# Designing a minibinder against LptE

The target is LptE, a bacterial lipoprotein that helps assemble lipopolysaccharide in the outer membrane.

Target sequence: MIRCFYLALILSSCAIDTSSINNSNYKFDSTVPLDIQFHIINDLIENDASELSFSEYGVNEYKILAGNSIRPLENEIKVSLSVKAVLNSESYEFSYIIKKIYNTNELNPLAENQRKEFIVMQSLDEIIQQINMEISKIEMQSIKS

Starting binder, 63 residues: SHKRKERALKKFEQVLEIIQDYIEEKMKEEGLSEEEVEELIKEIMSQPGFQRFMKNFLEVMLQ

Computed backbone of the complex, before any changes:
Amino acid sequence: MIRCFYLALILSSCAIDTSSINNSNYKFDSTVPLDIQFHIINDLIENDASELSFSEYGVNEYKILAGNSIRPLENEIKVSLSVKAVLNSESYEFSYIIKKIYNTNELNPLAENQRKEFIVMQSLDEIIQQINMEISKIEMQSIKS
Amino acid sequence: SHKRKERALKKFEQVLEIIQDYIEEKMKEEGLSEEEVEELIKEIMSQPGFQRFMKNFLEVMLQ
Repeated sequence: MIRCFYLALILSSCAIDTSSINNSNYKFDSTVPLDIQFHIINDLIENDASELSFSEYGVNEYKILAGNSIRPLENEIKVSLSVKAVLNSESYEFSYIIKKIYNTNELNPLAENQRKEFIVMQSLDEIIQQINMEISKIEMQSIKS
Repeated sequence: SHKRKERALKKFEQVLEIIQDYIEEKMKEEGLSEEEVEELIKEIMSQPGFQRFMKNFLEVMLQ
């Protein structure tokens, strides 16, 4: 909306000191849409990684047919994401896949799209939670060593 | 709350860097006019992920 646009421009011009913030530890390859990048950054918990590189983002949809029916009864949505984390000069790589199945009896295209979008984002949230837990485990191990 | 605000500002700075890099890349690839850059910024700001991020950011900063 125009107010959000105006606010972001004002904050961009007044709040950025590029010399002091030019050290971003988030990296995304071309598979990760900008909207998904914002979502990931918002939900990642603060950590000590010097680099977090995200790749291989994917959303795949599969129709599941009942035996003698040509109308699918269910869809499977698969959400995937890979991450490379650099912690204490060591590189760790993780790949995540979340699969969810939902009924396809909805004939309203808008409601069906909203349901798909919700399931995709819920799956992404689950992946991010697993990333947060895995990084926390690595950080705990480093402290004890 | 000072620590919480500091963490939120760090995330905001990273989001702004991502947006700046994206716009710079598009300008380089397509030779965008000033008007086209304004429309690109508007499109980015309209994305649900950005709006959700800004909502959460502002909630922290206004506490």

The site centres on a target helix carrying hydrophobic L34, F38 and I41 alongside polar D35, H39, N42 and D43. Around it lie the target's F5, Y6 and L9 on another helix, strand residues Y26 and F28, and loop residues such as I21 and E46.

All structures and binding outcomes here are predictions, with no measurements behind them. Each mutant of the three-helix binder is built from, and compared with, the best design so far, called the incumbent.

## F53K

Problem: Is F53K predicted to strengthen or weaken binding?

Solution: It is predicted to weaken it greatly. In binder helix 3, F53 rests against target N42, whereas the lysine mutant cannot be placed reliably on the target. A flexible, charged chain is probably a poor substitute for the ring's flat, nonpolar surface.

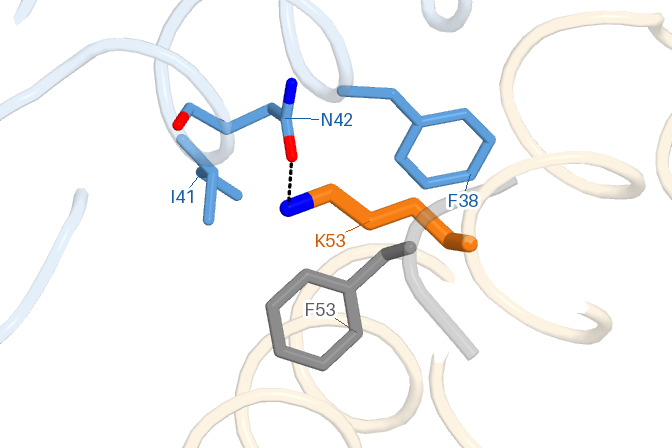
F53K with target F38, I41 and N42, showing the old side chain in gray, the new in orange and target residues in blue. These views use one predicted model apiece and draw its polar contacts as dashes; only those that persist from model to model count as bonds in the text.

## E17Q/R52V

Problem: Tighter or looser predicted binding after E17Q/R52V?

Solution: Much looser. In helix 3, binder R52 hydrogen-bonds to target H39 and forms a salt bridge with target D43; valine can do neither and only grazes target N42. In helix 1, binder Q17 settles against target S24 as the binder shifts. Losing arginine's polar contacts is a plausible cause, but neither mutation is tested alone.

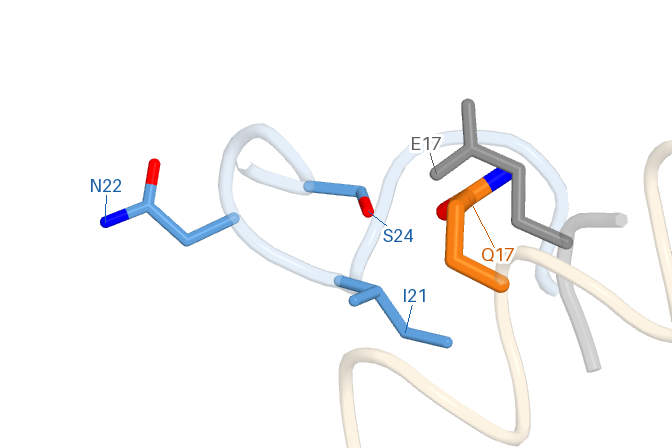
E17Q with target I21, N22 and S24.

## K11F/R52H

Problem: Hypothetically, would K11F/R52H make binding worse or better?

Solution: Far worse, as modelled. In helix 1, binder K11 donates hydrogen bonds to the target backbone at I41, N42 and L44. Phenylalanine cannot, and a shorter, mostly neutral histidine is unlikely to keep binder R52's salt bridge. No dependable complex emerges, and either change could be responsible.

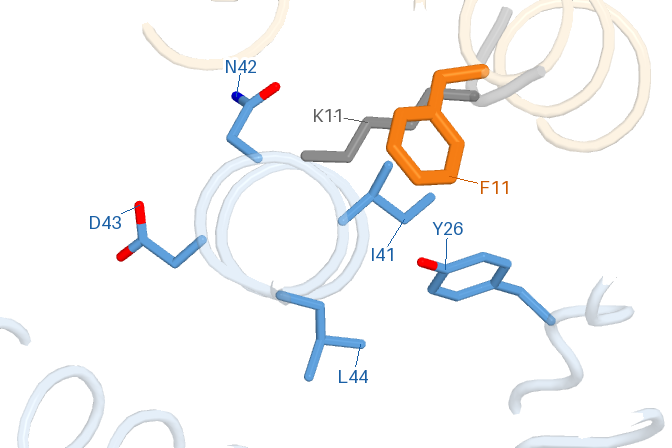
K11F with target Y26, I41, N42, D43 and L44.

## Q47M

Problem: How does Q47M change binding?

Solution: It boosts predicted binding, and this mutant becomes the incumbent. In the loop between helices 2 and 3, binder Q47 hydrogen-bonds to the backbone of target D35. Methionine gives up that bond but still touches the residue and also reaches target L34 and F38. Covering this hydrophobic patch appears to be worth more than the bond.

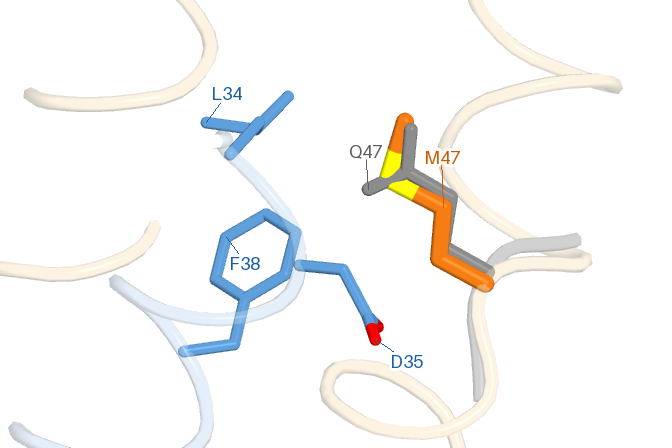
Q47M with target L34, D35 and F38.

## K11Y/I44Q

Problem: Is K11Y/I44Q expected to increase affinity?

Solution: No; a large decrease is expected. Tyrosine replaces the binder lysine that bonds to the target backbone, while in helix 2 a polar amide replaces binder I44, which covers target L34 and F38. Either could disturb the fit, and there is no trustworthy bound structure to inspect.

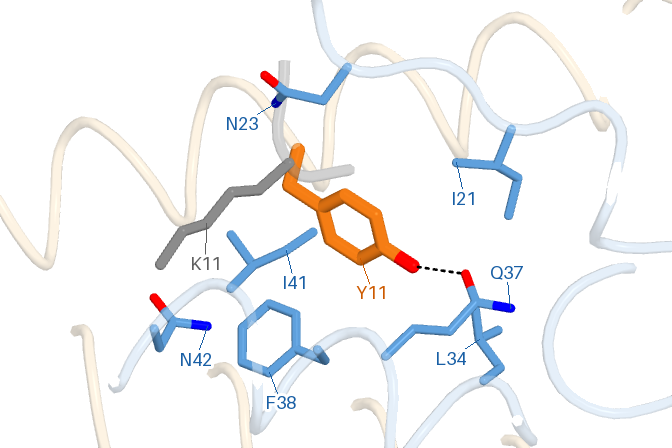
K11Y with target residues including L34, F38, I41 and N42.

## K3R

Problem: Is K3R predicted to strengthen or weaken binding?

Solution: Neither; predicted binding stays about the same. At the start of binder helix 1, both side chains are positive and neither keeps hold of the target. A hydrogen bond from binder Q14 to target N25 returns without evident benefit.

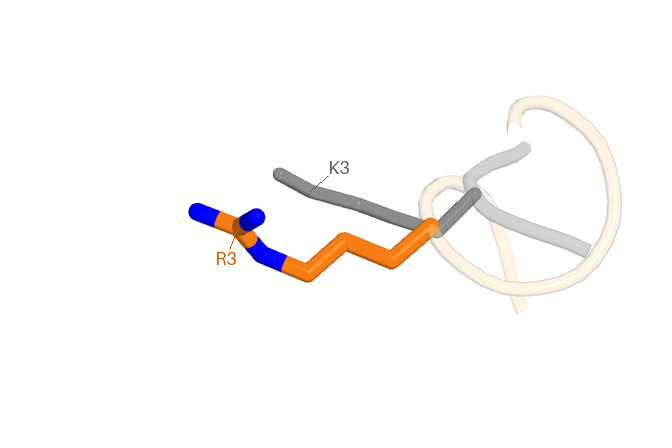
K3R, with no target residue near enough to draw.

## E17K

Problem: Tighter or looser predicted binding after E17K?

Solution: Neither, really. In the incumbent, binder E17 touches target I21, and lysine adds target N22. Reversing the charge matters little, suggesting an exposed position beside uncharged neighbours.

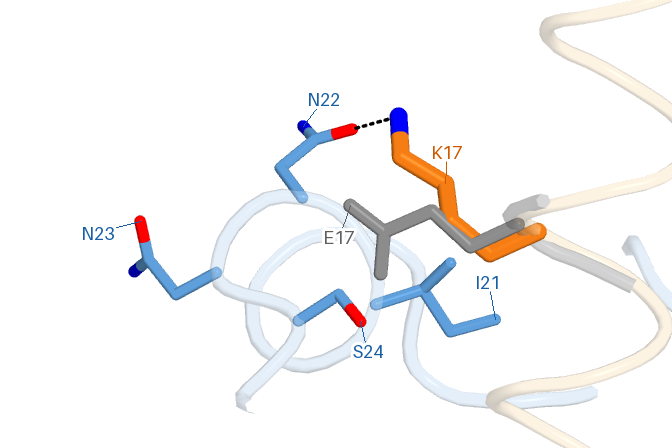
E17K with target I21, N22, N23 and S24.

## Q14I/I18L

Problem: Would Q14I/I18L make binding worse or better?

Solution: Better, by prediction, so the incumbent becomes Q14I/I18L/Q47M. In helix 1, binder Q14 lies against target Y26, while isoleucine spans target Y26 and I41. Binder L18 keeps its predecessor's contact with target F28, though both it and binder V15 let go of target I41. A more hydrophobic face probably suits these aromatic and aliphatic partners, but the credit belongs to the pair.

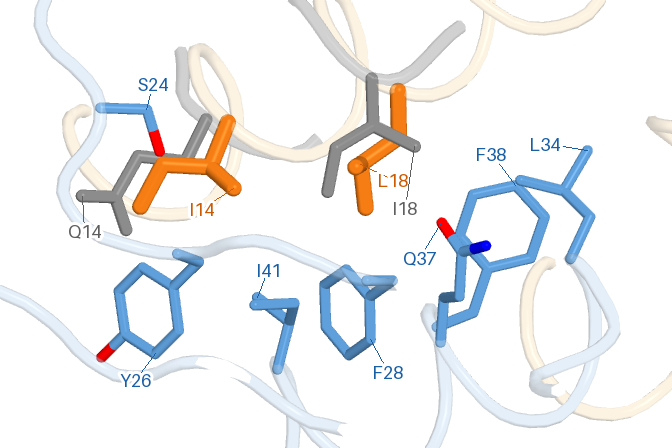
Q14I/I18L with target residues including Y26, F28, F38 and I41.

## E13K/L16R

Problem: Briefly, how does E13K/L16R change binding?

Solution: It leaves predicted binding about as is. In helix 1, binder E13 and L16 contact target I16 and L9, respectively. In the repositioned mutant, lysine skims target N23 and arginine meets target S13. This flank seems to accommodate long, charged chains by offering polar neighbours.

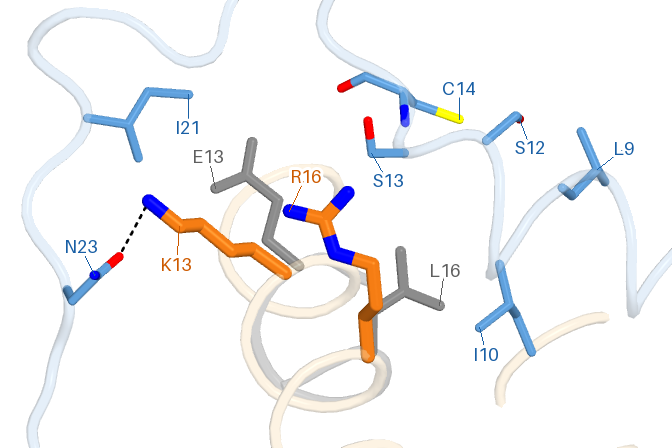
E13K/L16R with target residues including L9, S13, I21 and N23.

## E13L/V60I

Problem: Is E13L/V60I expected to increase affinity?

Solution: No; little change is expected. Binder position 13 trades target I16 for target I21, apparently an even exchange of nonpolar partners. Binder position 60, in helix 3, makes no lasting contact with either side chain in place.

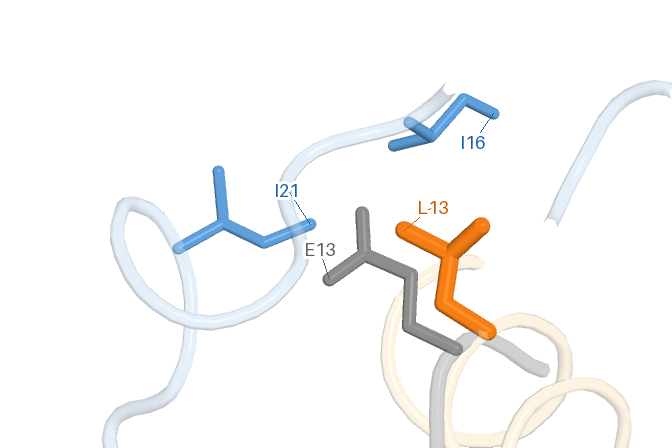
E13L with target I16 and I21.

## R7V

Problem: Is R7V predicted to strengthen or weaken binding?

Solution: Neither; predicted binding holds roughly steady. In helix 1, binder R7 forms a salt bridge with target E46, which valine scarcely reaches. The bridge probably contributes little, as is common where water competes for both charges.

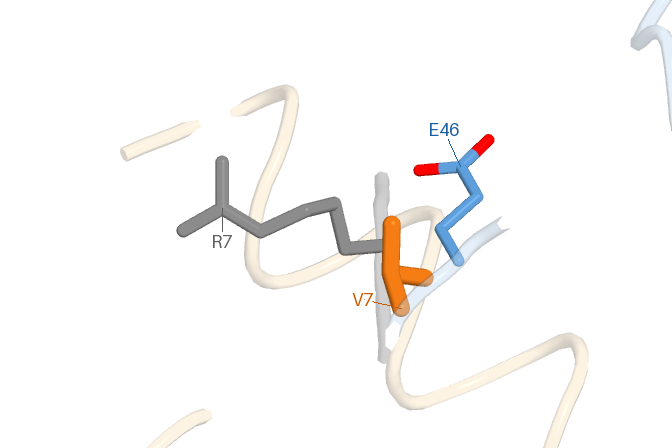
R7V with target E46.

## E17D/F53Q

Problem: Tighter or looser predicted binding after E17D/F53Q?

Solution: Looser. Binder Q53 stays against target N42 and adds a hydrogen bond to the backbone of target F38, but binder K11 loses its bonds to target I41 and L44. Binder position 17 remains marginal. Given the F53K result, the missing ring is the likelier cause.

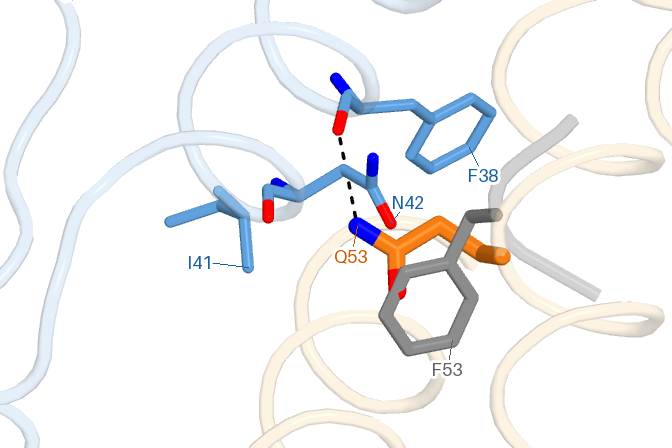
F53Q with target F38, I41 and N42.

## L18N/R52K

Problem: Would L18N/R52K make this design worse at binding or better?

Solution: Worse, as computed. Binder N18 hydrogen-bonds to target Q37 but abandons leucine's contact with target F28. Binder K52 keeps the salt bridge to target D43 but leaves target H39. The binder moves, and its I14 parts from target I41. Lost packing may outweigh the new bond, though each mutation's share is unknown.

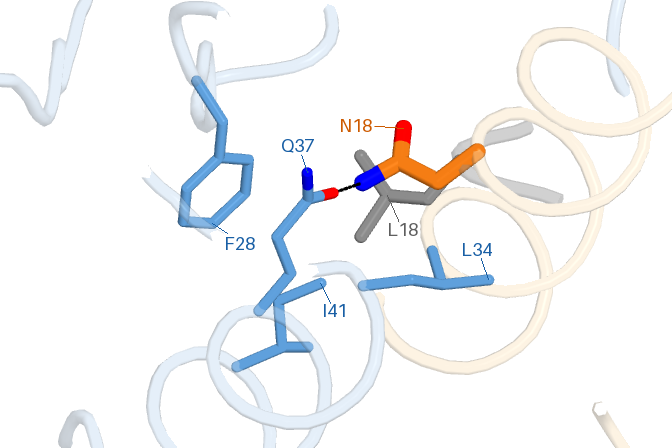
L18N with target F28, L34, Q37 and I41.

## K11L

Problem: In short, what does K11L do to binding?

Solution: It leaves predicted binding much as it is. Leucine forfeits lysine's bonds to the target backbone and only brushes target I41. The binder resettles, with its G49 backbone and R52 engaging target N42 as its N56 lets go. These contacts may compensate; in any case, lysine's bonds are dispensable in this mutant.

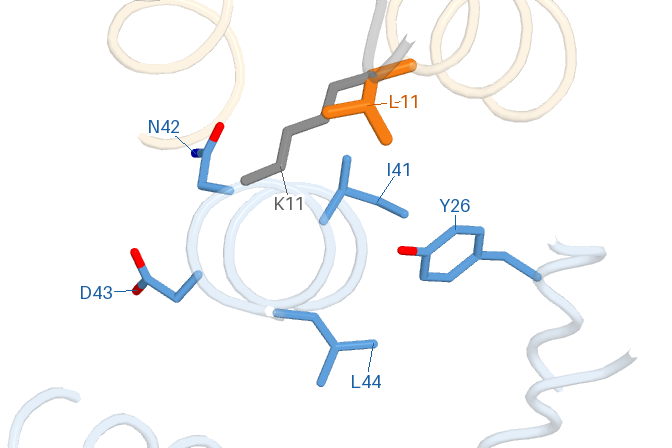
K11L with target Y26, I41, N42, D43 and L44.

## K11A/F53Y

Problem: Is K11A/F53Y expected to increase affinity?

Solution: No; a steep decrease is expected. Binder A11 hardly reaches target I41, binder Y53 still meets target N42, and the shifted helix 2 loses contacts with target F5 and Y6. Since K11L is tolerated, lysine's lost bonds seem an insufficient explanation. Alanine may be too small or tyrosine's hydroxyl poorly accommodated; the contacts do not settle it.

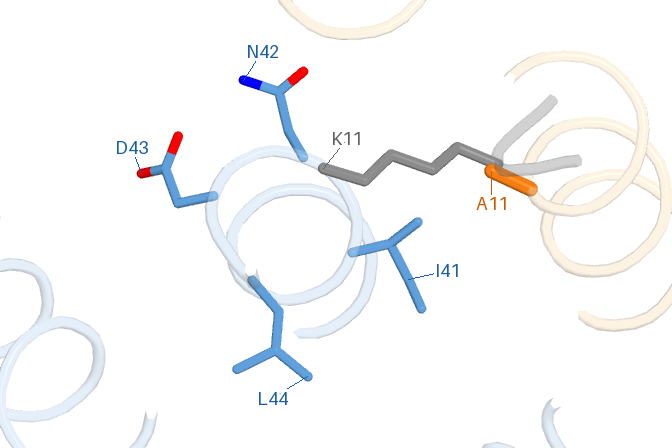
K11A with target I41, N42, D43 and L44.

## E17T

Problem: Is E17T predicted to strengthen or weaken binding?

Solution: Neither; the prediction is essentially unchanged. Binder E17 only skims target S24, and the shorter threonine makes no persistent contact, so there seems little to lose.

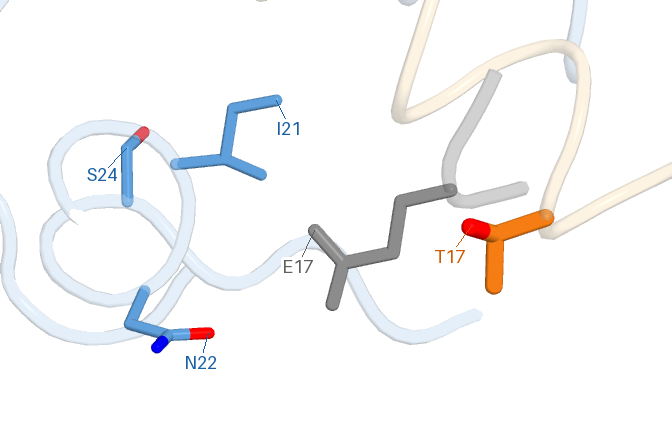
E17T with target I21, N22 and S24.

## E13V/E38V

Problem: Tighter or looser predicted binding after E13V/E38V?

Solution: Neither, really. Binder position 13 swaps contact with target I16 for a glancing touch on target I21, while binder position 38, in helix 2, stays outside the interface. The binder shifts, but neither negative charge appears necessary.

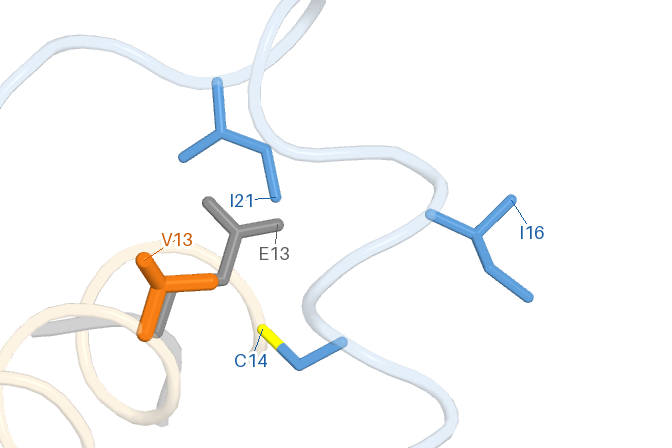
E13V with target C14, I16 and I21.

## R7I

Problem: Hypothetically, would R7I make binding worse or better?

Solution: Neither better nor worse, as modelled. Isoleucine leans on target E46 without pairing with its charge, and binder K3 takes over the salt bridge as the complex adjusts. As with R7V, arginine looks optional here.

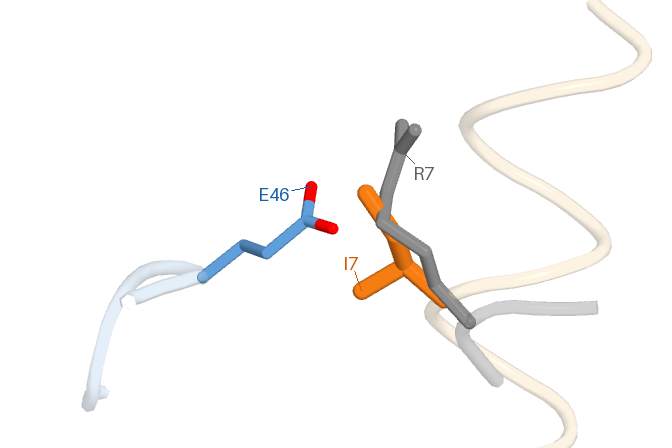
R7I with target E46.

## P48I

Problem: How does P48I change binding?

Solution: It leaves predicted binding about level. At the start of helix 3, binder P48 grazes target D35, and isoleucine only skirts target D35 and H39. The added bulk probably buries little surface. The binder shifts and helix 2 loses contacts with target F5 and Y6, at no evident cost.

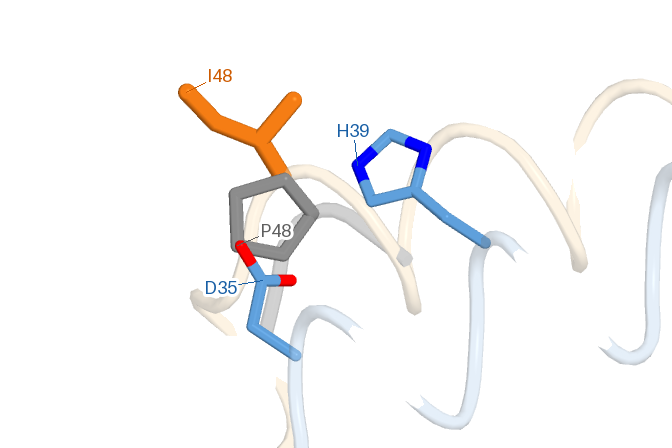
P48I with target D35 and H39.

## What LptE wants from a binder

The best design overall is Q14I/I18L/Q47M. It is predicted to bind far better than the start, with a confidently modelled interface.

Final sequence: SHKRKERALKKFEIVLELIQDYIEEKMKEEGLSEEEVEELIKEIMSMPGFQRFMKNFLEVMLQ

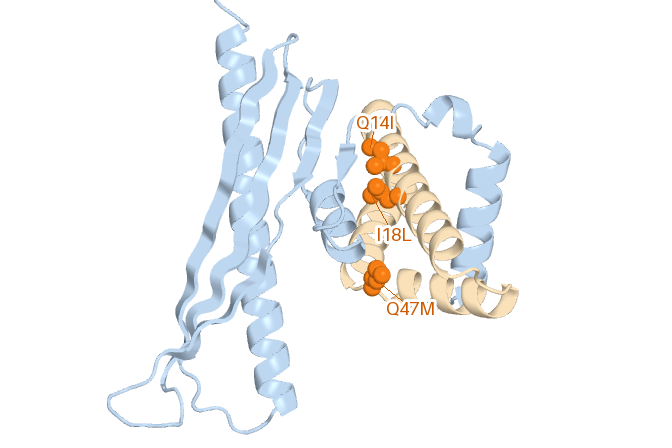
The final complex, with the target in pale blue, the binder in pale orange and the Q14I/I18L/Q47M side chains as orange spheres.

The predictions favor broad hydrophobic coverage of target L34 and F38. Binder M47, the only improvement traced to a single mutation, joins binder V15, I19, Y22, I44 and F50 on this patch. They also favor aliphatic side chains facing target Y26, F28 and I41, supplied jointly by binder I14 and L18.

Along the polar stretch of the target helix, the predictions favor keeping binder F53 against target N42. Binder R52, beside target H39 and D43, also seems worth keeping, although it is never changed alone. Binder position 11 accepts lysine or leucine, while the substitutions tried at binder positions 3, 7, 13, 16, 38, 48 and 60 make little difference, as do lysine and threonine at 17.

The predictions argue most directly against lysine at binder position 53. With less certainty, because the evidence comes from paired mutations, they disfavor glutamine or tyrosine there, aromatic residues or alanine at binder position 11, and polar amides at binder positions 18 and 44, where the target offers a hydrophobic surface.